# Mutating a minibinder against a DUF47 family protein

The target was a DUF47 family protein from the TACK group of archaea, or possibly one domain of it.

Target sequence: MAAWIWASRRIERGFMTKCIEHDAKVIRVVEGLFSVIQAIKNGHVNDARLSFNSVLEAEREADEIKRSIIYDLSKATLMPLDRDYVMRLTLRLDDVAAYAKAAARRLLIAVQIGVALDEEYLTKLLEMTSKLREAVELIDQAFKELGDNLEKALNIADKIERLEEEVDELRTTLLEYVLSRCDEKGPRWCTIAKEIVDEIENSIDKCEDVADMIRYIGVGIS

Starting binder: NERRRRVEAMKERLKQMSRSEIIAEVMQQAADLLAAGDDGENKLGFKSKDVGEIARFAWELLHQ

Backbone model:
């Protein structure tokens, strides 16, 4: 009991500042993904390439912050369970950015090899990505509330879970659309369209993992 | 459906525990889950979403 309370307070103070900074870069990665999709939908290929460069830069910055957190953990005097929590939280959050970047990269590959993603597909993809953007913004809010208003942080975690469920439903609908057209559109279209949808779902699934870890922390500091 | 039943059974077990037992149980489940790696299960066969739901319920019990 006492070790948990002491360790949780240390995590909150030093950890949350860097986690908030980390998530700020993750938000920029997801914003860049949204801009890539929107640019492609509008036929603005050069804008899509510029937005993709912004994705790459933001993801590099997120990775640097992740490495800084892991380095600080190697130097900190923490109980082993607390160190593992902070490390795993950080890795899950970094995965959000990695999956969002992977989706953006596949969108640019589609453009490069001449695979046309239709308006209906891209509209649904924007809807999924808008919910992902909301999820990473909620993570920022939850981190800011975690030290001072635990109940609010847990309610935000519940909202993140709902967003993930909504994206999973959208993914199912969009996969039915994609798979029903694979024979017509061909194997390149079929493969890349499916992969983009899966990468976005994988990204918000990691947001849900972060939400679950917020719930674990909530119990631990009770 | 079977997963839901197991989660509900765990919630019923938590209701019978003391405050310190609830915290210890949830923290052990979370620790075992994290040790299992990405997309793994803890020793009770629960995944991240299962333990998250259990933790949310435990929090409500502790703050009634």
């Amino acid at each position: 009991m006492a070790a948990w309370i002491w360790a949780s307070r240390r995590i909150e103070r030093g950890f949350m500042t860097k986690c908030i900074e980390h998530d700020a870069k993750v938000i920029r990665v997801v914003e860049g993904l949204f801009s890539v999709i929107q640019a492609i939908k509008n036929g603005h290929v050069n804008d899509a390439r510029l937005s993709f460069n912004s994705v790459l830069e933001a993801e590099r910055e997120a990775d640097e912050i992740k490495r800084s957190i892991i380095y600080d953990l190697s130097k900190a005097t923490l109980m082993p369970l607390d160190r593992d929590y902070v490390m795993r939280l950080t890795l899950r959050l970094d995965d959000v950015a990695a999956y969002a970047k992977a989706a953006a990269r596949r969108l640019l590959i589609a453009v490069q090899i001449g695979v046309a993603l239709d308006e209906e597909y891209l509209t649904k993809l924007l809807e999924m990505t808008s919910k992902l953007r909301e999820a990473v913004e909620l993570i920022d809010q939850a981190f800011k509330e975690l030290g001072d208003n635990l109940e609010k942080a847990l309610n935000i975690a519940d909202k993140i879970e709902r967003l993930e469920e909504e994206v999973d439903e959208l993914r199912t609908t969009l996969l039915e659309y994609v798979l029903s057209r694979c024979d017509e559109k061909g194997p390149r279209w079929c493969t890349i369209a499916k992969e983009i949808v899966d990468e976005i779902e994988n990204s918000i699934d990691k947001c849900e993992d972060v939400a679950d870890m917020i719930r674990y922390i909530g119990v631990g500091i009770s | 459906n079977e997963r839901r039943r197991r989660v509900e059974a765990m919630k019923e077990r938590l209701k019978q525990m003391s405050r310190s037992e609830i915290i210890a149980e949830v923290m052990q489940q979370a620790a075992d889950l994290l040790a299992a790696g990405d997309d793994g299960e803890n020793k009770l066969g629960f995944k991240s979403k299962d333990v998250g739901e259990i933790a949310r319920f435990a929090w409500e019990l502790l703050h009634q």

All structures and effects on binding described here were computed, and none has been tested by experiment.

## Step 1: Ser20→Asp and His63→Gln

We begin with two binder mutations, Ser20→Asp and His63→Gln, which together were predicted to be harmless but no help. Position 20, in the binder's second helix, had no steady contact with the target as either residue. In the third helix, His63 had rested against the target's Ser222, which glutamine only grazed. Meanwhile, the binder's Lys49 picked up a contact with the target's Glu161. The starting design remained the running best.

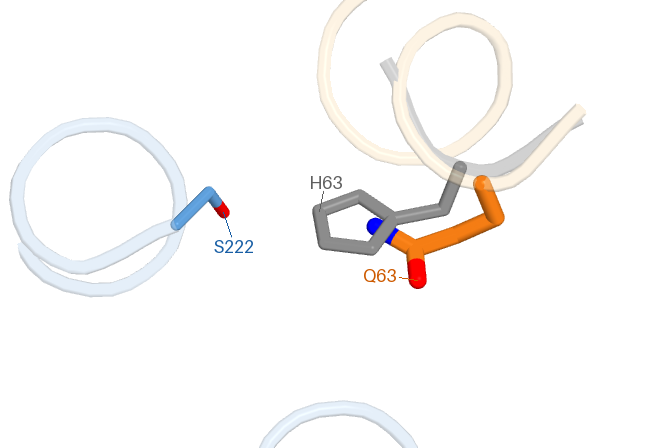
His63→Gln beside the target's Ser222, with the old side chain in gray, the new one in orange and the target's residues in blue. The close-ups each come from a single predicted structure, whose polar contacts are dashed; a bond that most other predictions lack is treated as absent in the text.

## Step 2: Met27→Gln

With Met27→Gln, in the second helix, the modelled interface improved. Methionine had lain against the target's Trp4, Tyr216, Val219 and Gly220, whereas glutamine settled against Leu81. The binder's Leu34 also reached the target's Asp84, and its Asp38 no longer sat near the like charge of the target's Asp95.

Why would giving up hydrophobic contacts help? Perhaps the polar amide let the helix sit a little differently, relieving that repulsion. Gln27 was carried forward.

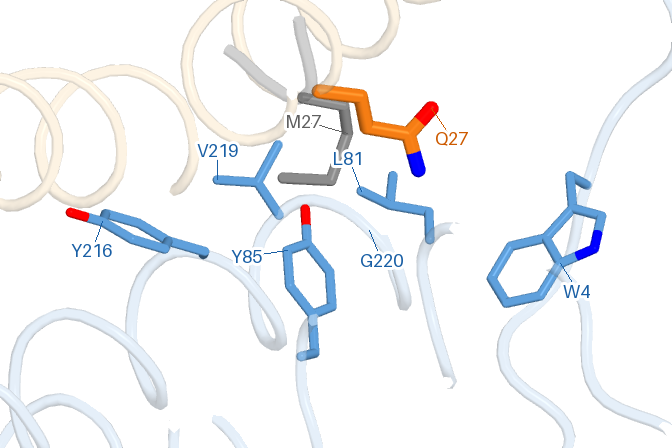
Met27→Gln among the target's Trp4, Leu81, Tyr85, Tyr216, Val219 and Gly220.

## Step 3: Gln27→Met and Ser48→Gln

The pairing of Gln27→Met with Ser48→Gln was predicted to be harmful. In the running best, Gln27 touched the target's Leu81, while Ser48, in the third helix, hydrogen-bonded to the target's Asp212 and Tyr216. The variant could not be placed on the target with confidence, so there were no new contacts to read. Restoring methionine plausibly undid the earlier gain, but this step alone could not separate the two mutations. Neither was kept.

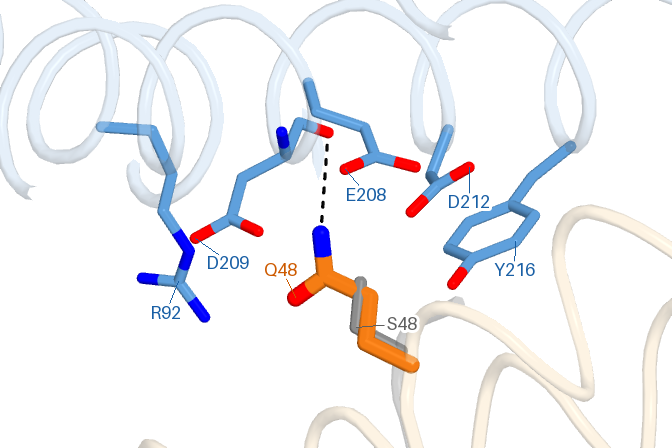
Ser48→Gln near the target's Arg92, Glu208, Asp209, Asp212 and Tyr216.

## Step 4: His63→Arg

His63→Arg brought a predicted loss. Arginine gave up histidine's contact with the target's Ser222 and formed a salt bridge with Glu151. The binder's Lys49 gained a salt bridge too, with the target's Glu164, but lost its backbone hydrogen bond to Asp212.

Salt bridges exposed to water often contribute little, because both charges are already well solvated, and these may not have repaid what was lost. Histidine stayed.

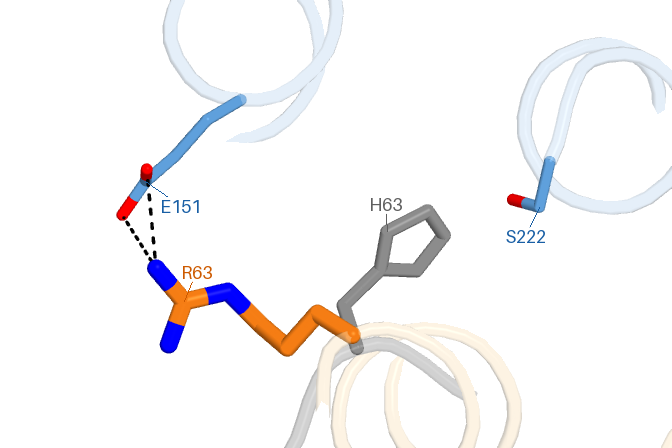
His63→Arg with the target's Glu151 and Ser222.

## Step 5: Ala55→Asp

After Ala55→Asp, the modelled interface deteriorated sharply. Alanine, in the third helix, had fitted against the target's Arg215 and Tyr216, and with aspartate no reliable binding arrangement emerged. You might expect an acid to welcome a neighbouring arginine. But a carboxylate in a snug site has to shed its water and find well-placed partners, and that cost probably dominated here. The mutation was dropped.

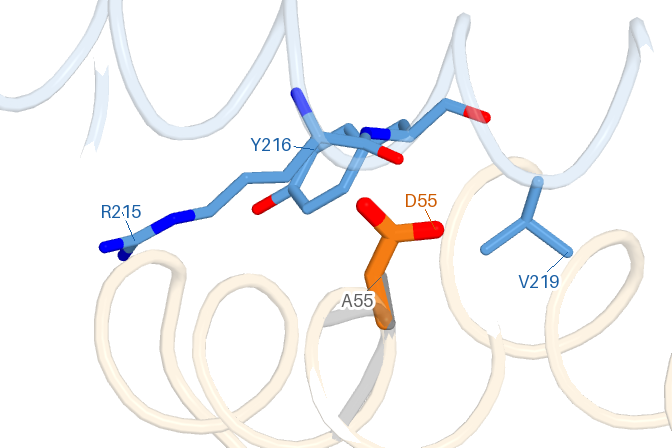
Ala55→Asp, with the variant laid onto the earlier design's pose, beside the target's Arg215, Tyr216 and Val219.

## Step 6: Ser20→Thr and Ala30→Asp

Together, Ser20→Thr and Ala30→Asp were expected to reduce affinity greatly. Both positions lay in the second helix, where Ser20 only brushed the target's Met1 and Ala30 nestled against its Tyr85 and Tyr216. The variant's position on the target was too uncertain to interpret. A charge pressed against those aromatic rings is the likelier culprit, although neither mutation was tested alone. The running best was unchanged.

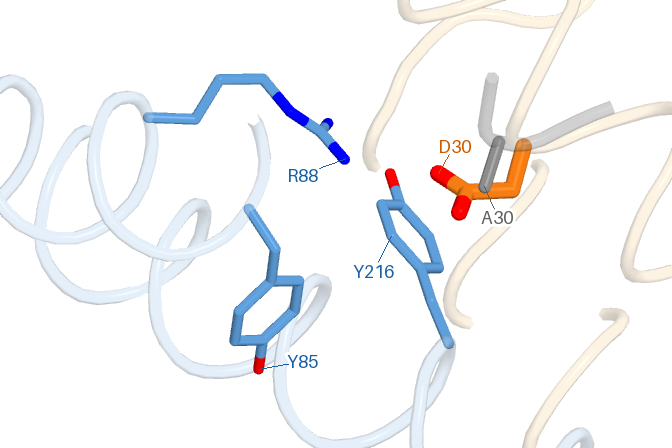
Ala30→Asp near the target's Tyr85, Arg88 and Tyr216.

## Step 7: Ser48→Asp and Gly52→Ser

Next came Ser48→Asp and Gly52→Ser, both in the third helix, and the result was a predicted loss. Asp48 retained hydrogen bonding to the target's Tyr216 and made a salt bridge with Arg92, but it also sat close to Asp209 and Asp212, where serine had hydrogen-bonded to the latter. Gly52 had scarcely touched the target, while Ser52 hydrogen-bonded to its Asp212 and Arg215. The binder's Lys49 lost its backbone bond to that same aspartate.

Charge repulsion at 48 or crowding at 52 could have outweighed the new bonds. The pair was discarded.

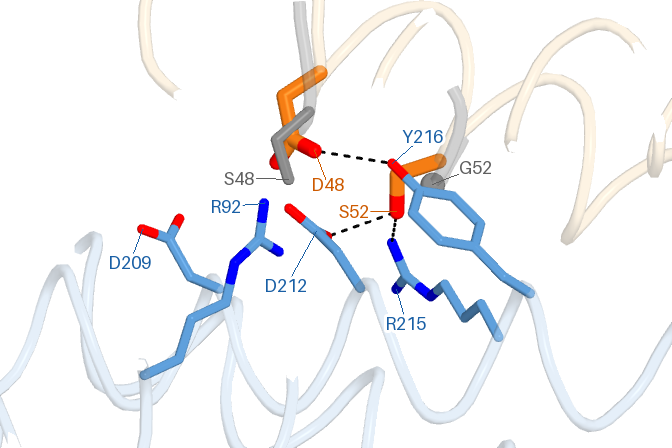
Ser48→Asp and Gly52→Ser facing the target's Arg92, Asp209, Asp212, Arg215 and Tyr216.

## Step 8: Ser48→Gln

On its own, Ser48→Gln was predicted to be helpful. Glutamine gave up serine's side-chain hydrogen bonds to the target's Asp212 and Tyr216 but kept the backbone bond to Tyr216. It lay along Asp209 and Asp212 and hydrogen-bonded to the backbone of Asp209. The binder's Lys49 exchanged its backbone bond to the target's Asp212 for a salt bridge with Glu208.

A longer, neutral side chain could apparently reach across this acidic patch without being repelled. The result also suggested that the return of Met27 was the problem in step 3. Gln48 joined the running best.

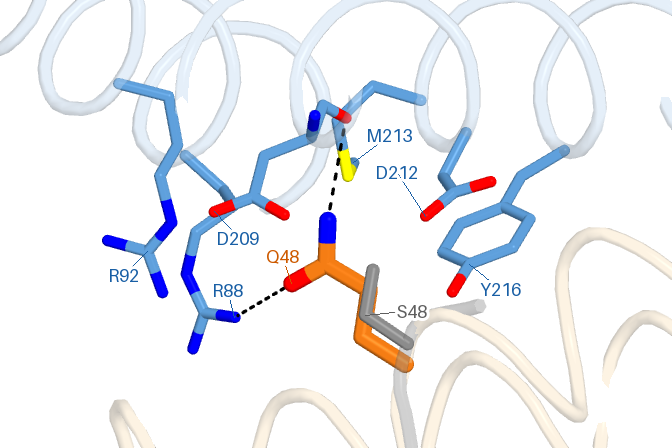
Ser48→Gln among the target's Arg88, Arg92, Asp209, Asp212, Met213 and Tyr216.

## Step 9: Trp59→Phe

Trp59→Phe, in the third helix, was expected to enhance affinity. Tryptophan had covered the target's Leu150, Glu151 and Leu154, and phenylalanine held these contacts while also meeting Gly218. Elsewhere, the binder's Arg19 hydrogen-bonded to the backbone of the target's Ser222, and its Arg56 came against the target's Arg215. The smaller ring may have sat more closely in this largely hydrophobic patch. Phe59 was retained.

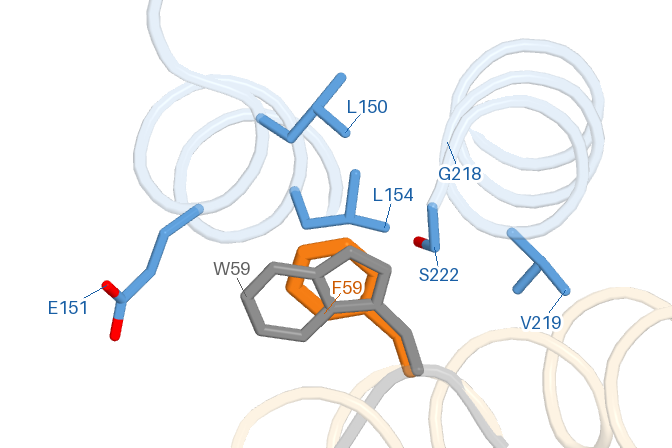
Trp59→Phe with the target's Leu150, Glu151, Leu154, Gly218, Val219 and Ser222.

## Step 10: Gln16→Ser and Glu60→Asn

Gln16→Ser in the first helix and Glu60→Asn in the third produced a predicted gain. Neither position touched the target steadily, before or after. However, the binder's His63 gained a hydrogen bond to the target's Ser222, and its Arg56 moved away from the like-charged Arg215 of the target. Any benefit was presumably indirect, and the contacts did not reveal which mutation was responsible. Both were carried forward.

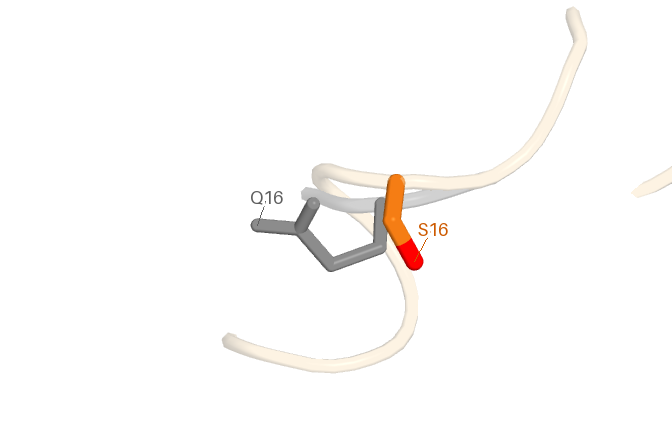
Gln16→Ser, with no target residue close enough to be drawn.

## Step 11: Val51→His

Val51→His was predicted to be very harmful. Valine, in the third helix, had pressed against the target's Tyr216, and the histidine variant found no dependable placement. Notice that the binder's Ala30, Leu33 and Ala55 gathered around that same tyrosine. A larger, more polar ring probably could not fit into this nonpolar cluster, and valine stayed.

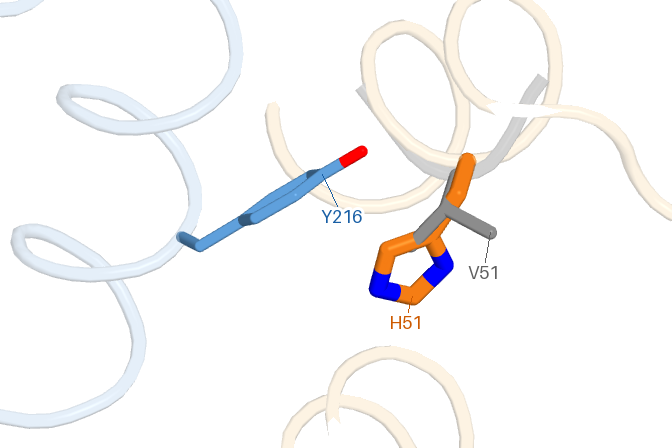
Val51→His beside the target's Tyr216.

## Step 12: Ala31→Gln and Gln48→Gly

The modelled interface deteriorated greatly with Ala31→Gln and Gln48→Gly. In the second helix, Gln31 made fuller contact with the target's Leu81 than alanine had. Gly48 kept only the backbone bond to the target's Tyr216. Gone were the contacts with Asp209 and Asp212, along with a hydrogen bond to Arg88 that Gln48 made in the running best.

Removing that side chain is the likelier explanation, especially as glycine also tends to destabilize helices, but Gln31 could have contributed. Neither mutation was adopted.

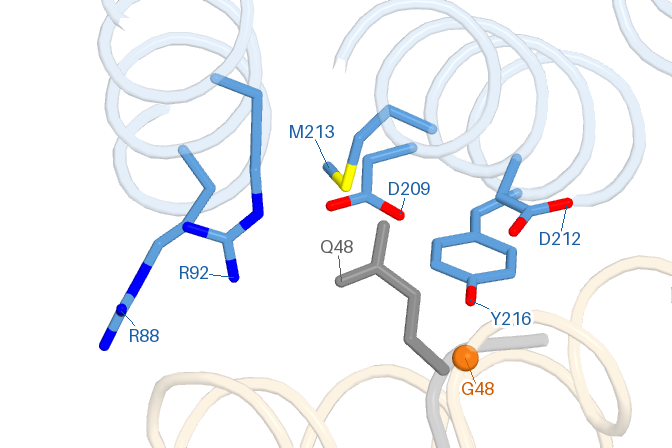
Gln48→Gly among the target's Arg88, Arg92, Asp209, Asp212, Met213 and Tyr216.

## Step 13: Ala30→Leu

Ala30→Leu led to a large predicted loss. Leucine still touched the target's Tyr216 but traded Tyr85 for Leu81. Other contacts fell away: the binder's Gln27 left the target's Gly220, Leu34 left Met213, and Lys49 no longer lay against Glu208. The extra bulk seems to have nudged the binder out of place. Taken with step 6, this suggested a site with little room for anything beyond alanine, which was kept.

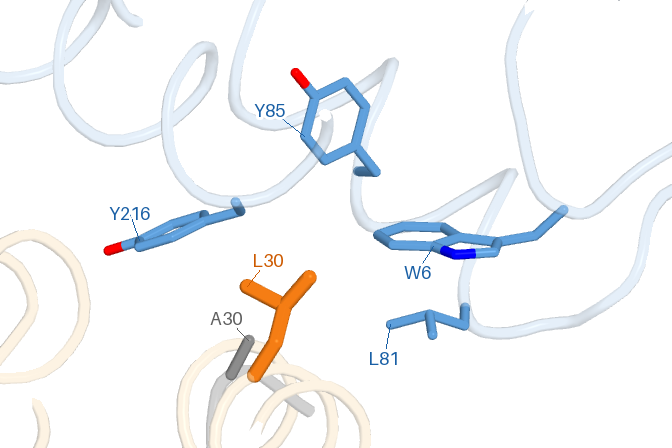
Ala30→Leu near the target's Trp6, Leu81, Tyr85 and Tyr216.

## Step 14: Gly52→Ile

For Gly52→Ile, the expectation was a steep drop in affinity. Isoleucine pressed on the target's Asp212, Arg215 and Tyr216, which glycine had only skimmed. New contacts appeared from the binder's Gln27, Gln48 and Leu62, but Leu33 lost the target's Tyr216, Leu34 lost Asp84, and Gln48 lost its bond to Arg88.

So added contacts need not mean a better fit. Glycine probably let the third helix approach closely, a reading consistent with the serine variant in step 7. It remained in the running best.

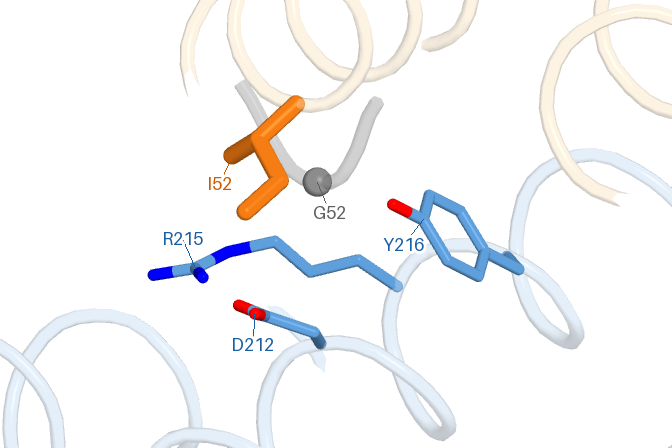
Gly52→Ile against the target's Asp212, Arg215 and Tyr216.

## Step 15: Leu33→Tyr and Asp38→Glu

Combining Leu33→Tyr with Asp38→Glu gave a severe predicted loss. Leu33, in the second helix, had leaned on the target's Tyr216, whereas tyrosine just brushed Arg92. In the following loop, Asp38 had held the target's Arg92 through a salt bridge and a backbone hydrogen bond. Glutamate paired with Lys206 instead, close to the like charge of Asp209.

The binder's Gln48 also swapped its bond to the target's Arg88 for one to Asp209, and Leu34 lost Asp84. Either mutation could have caused the damage, and both were set aside.

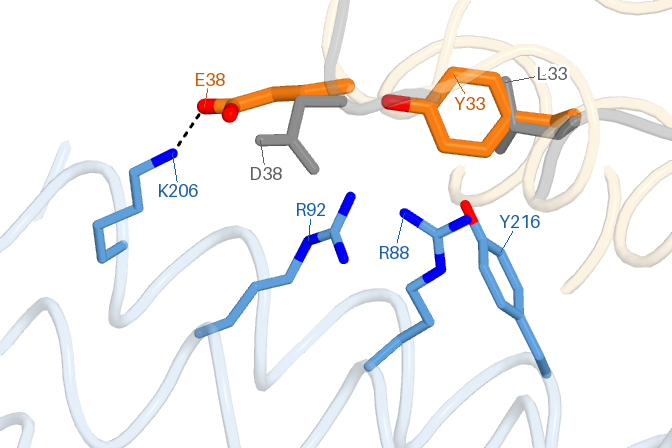
Leu33→Tyr and Asp38→Glu with the target's Arg88, Arg92, Lys206 and Tyr216.

## Step 16: Ile23→Leu

Ile23→Leu, in the second helix, was predicted to be strongly harmful. The side chain's contact shifted from the target's Ser222 to Val219. The binder's His63 lost its bond to the target's Ser222, Gln27 left Gly220, and Gln48 bonded to Asp209 and Asp212 in place of Arg88. Leucine branches farther from the backbone than isoleucine, which may have altered how the helix sat, although the contacts do not fully explain so large an effect. Isoleucine stayed.

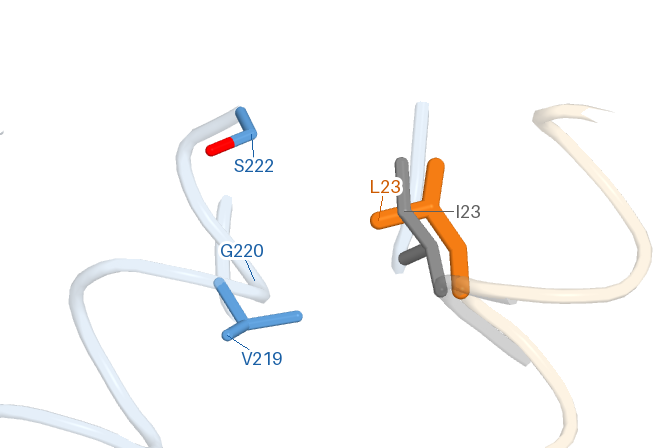
Ile23→Leu beside the target's Val219, Gly220 and Ser222.

## Step 17: Gln48→Arg

With Gln48→Arg, the modelled interface deteriorated badly. Arginine kept the backbone bond to the target's Tyr216 and formed a salt bridge with Asp209, but it lost Arg88 and Asp212 and came close to the positive Arg92 and Lys206. The binder's Lys49 gained a salt bridge to the target's Glu164, while Gln27 lost Gly220 and Leu33 lost Tyr216.

Both acids and bases lined this part of the target, so a charge of either sign, here or in step 7, probably met repulsion. Glutamine was retained.

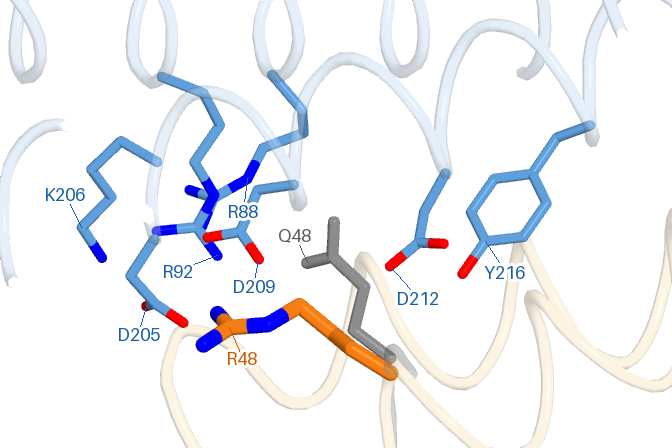
Gln48→Arg among the target's Arg88, Arg92, Asp205, Lys206, Asp209, Asp212 and Tyr216.

## The resulting design

The overall best was the design from step 10, carrying Gln16→Ser, Met27→Gln, Ser48→Gln, Trp59→Phe and Glu60→Asn. Its interface was modelled with confidence and represented a large predicted gain over the start.

Final binder: NERRRRVEAMKERLKSMSRSEIIAEVQQQAADLLAAGDDGENKLGFKQKDVGEIARFAFNLLHQ

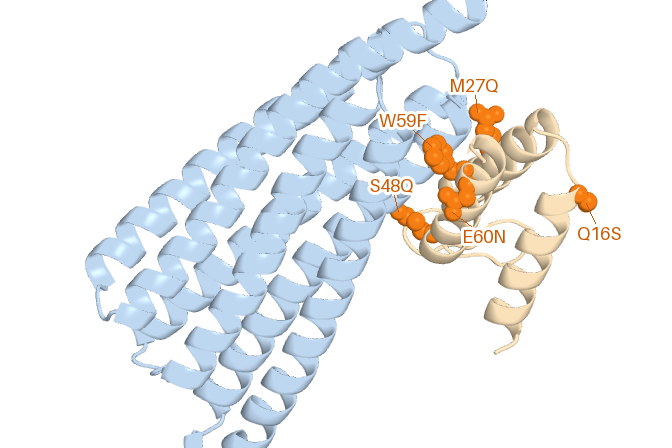
The whole final complex, with the target in pale blue, the binder in pale orange and the side chains that differ from the start as orange spheres.

## What this target wants from a binder

The predictions favored a close, nonpolar fit around the target's Tyr216, supplied by the binder's Ala30, Leu33, Val51 and Ala55, with Gly52 leaving room. Every variant that added bulk or charge at these positions fared worse. Nearby, the binder's Val26 and Leu34 extended the packing, though neither was mutated. The models preferred isoleucine to leucine at 23, glutamine to methionine at 27, and phenylalanine to tryptophan at 59, facing the target's Leu150 and Leu154.

On the polar side, they favored a neutral hydrogen-bonding side chain at binder position 48, with glutamine the best of those tried. The final model also paired the binder's Asp38 with the target's Arg92, Lys49 with Asp205 and Glu208, Arg56 with Asp158, and His63 with Ser222. Above all, the predictions argued against crowding Tyr216, placing a charge at 48, or trading an existing fit for a new salt bridge.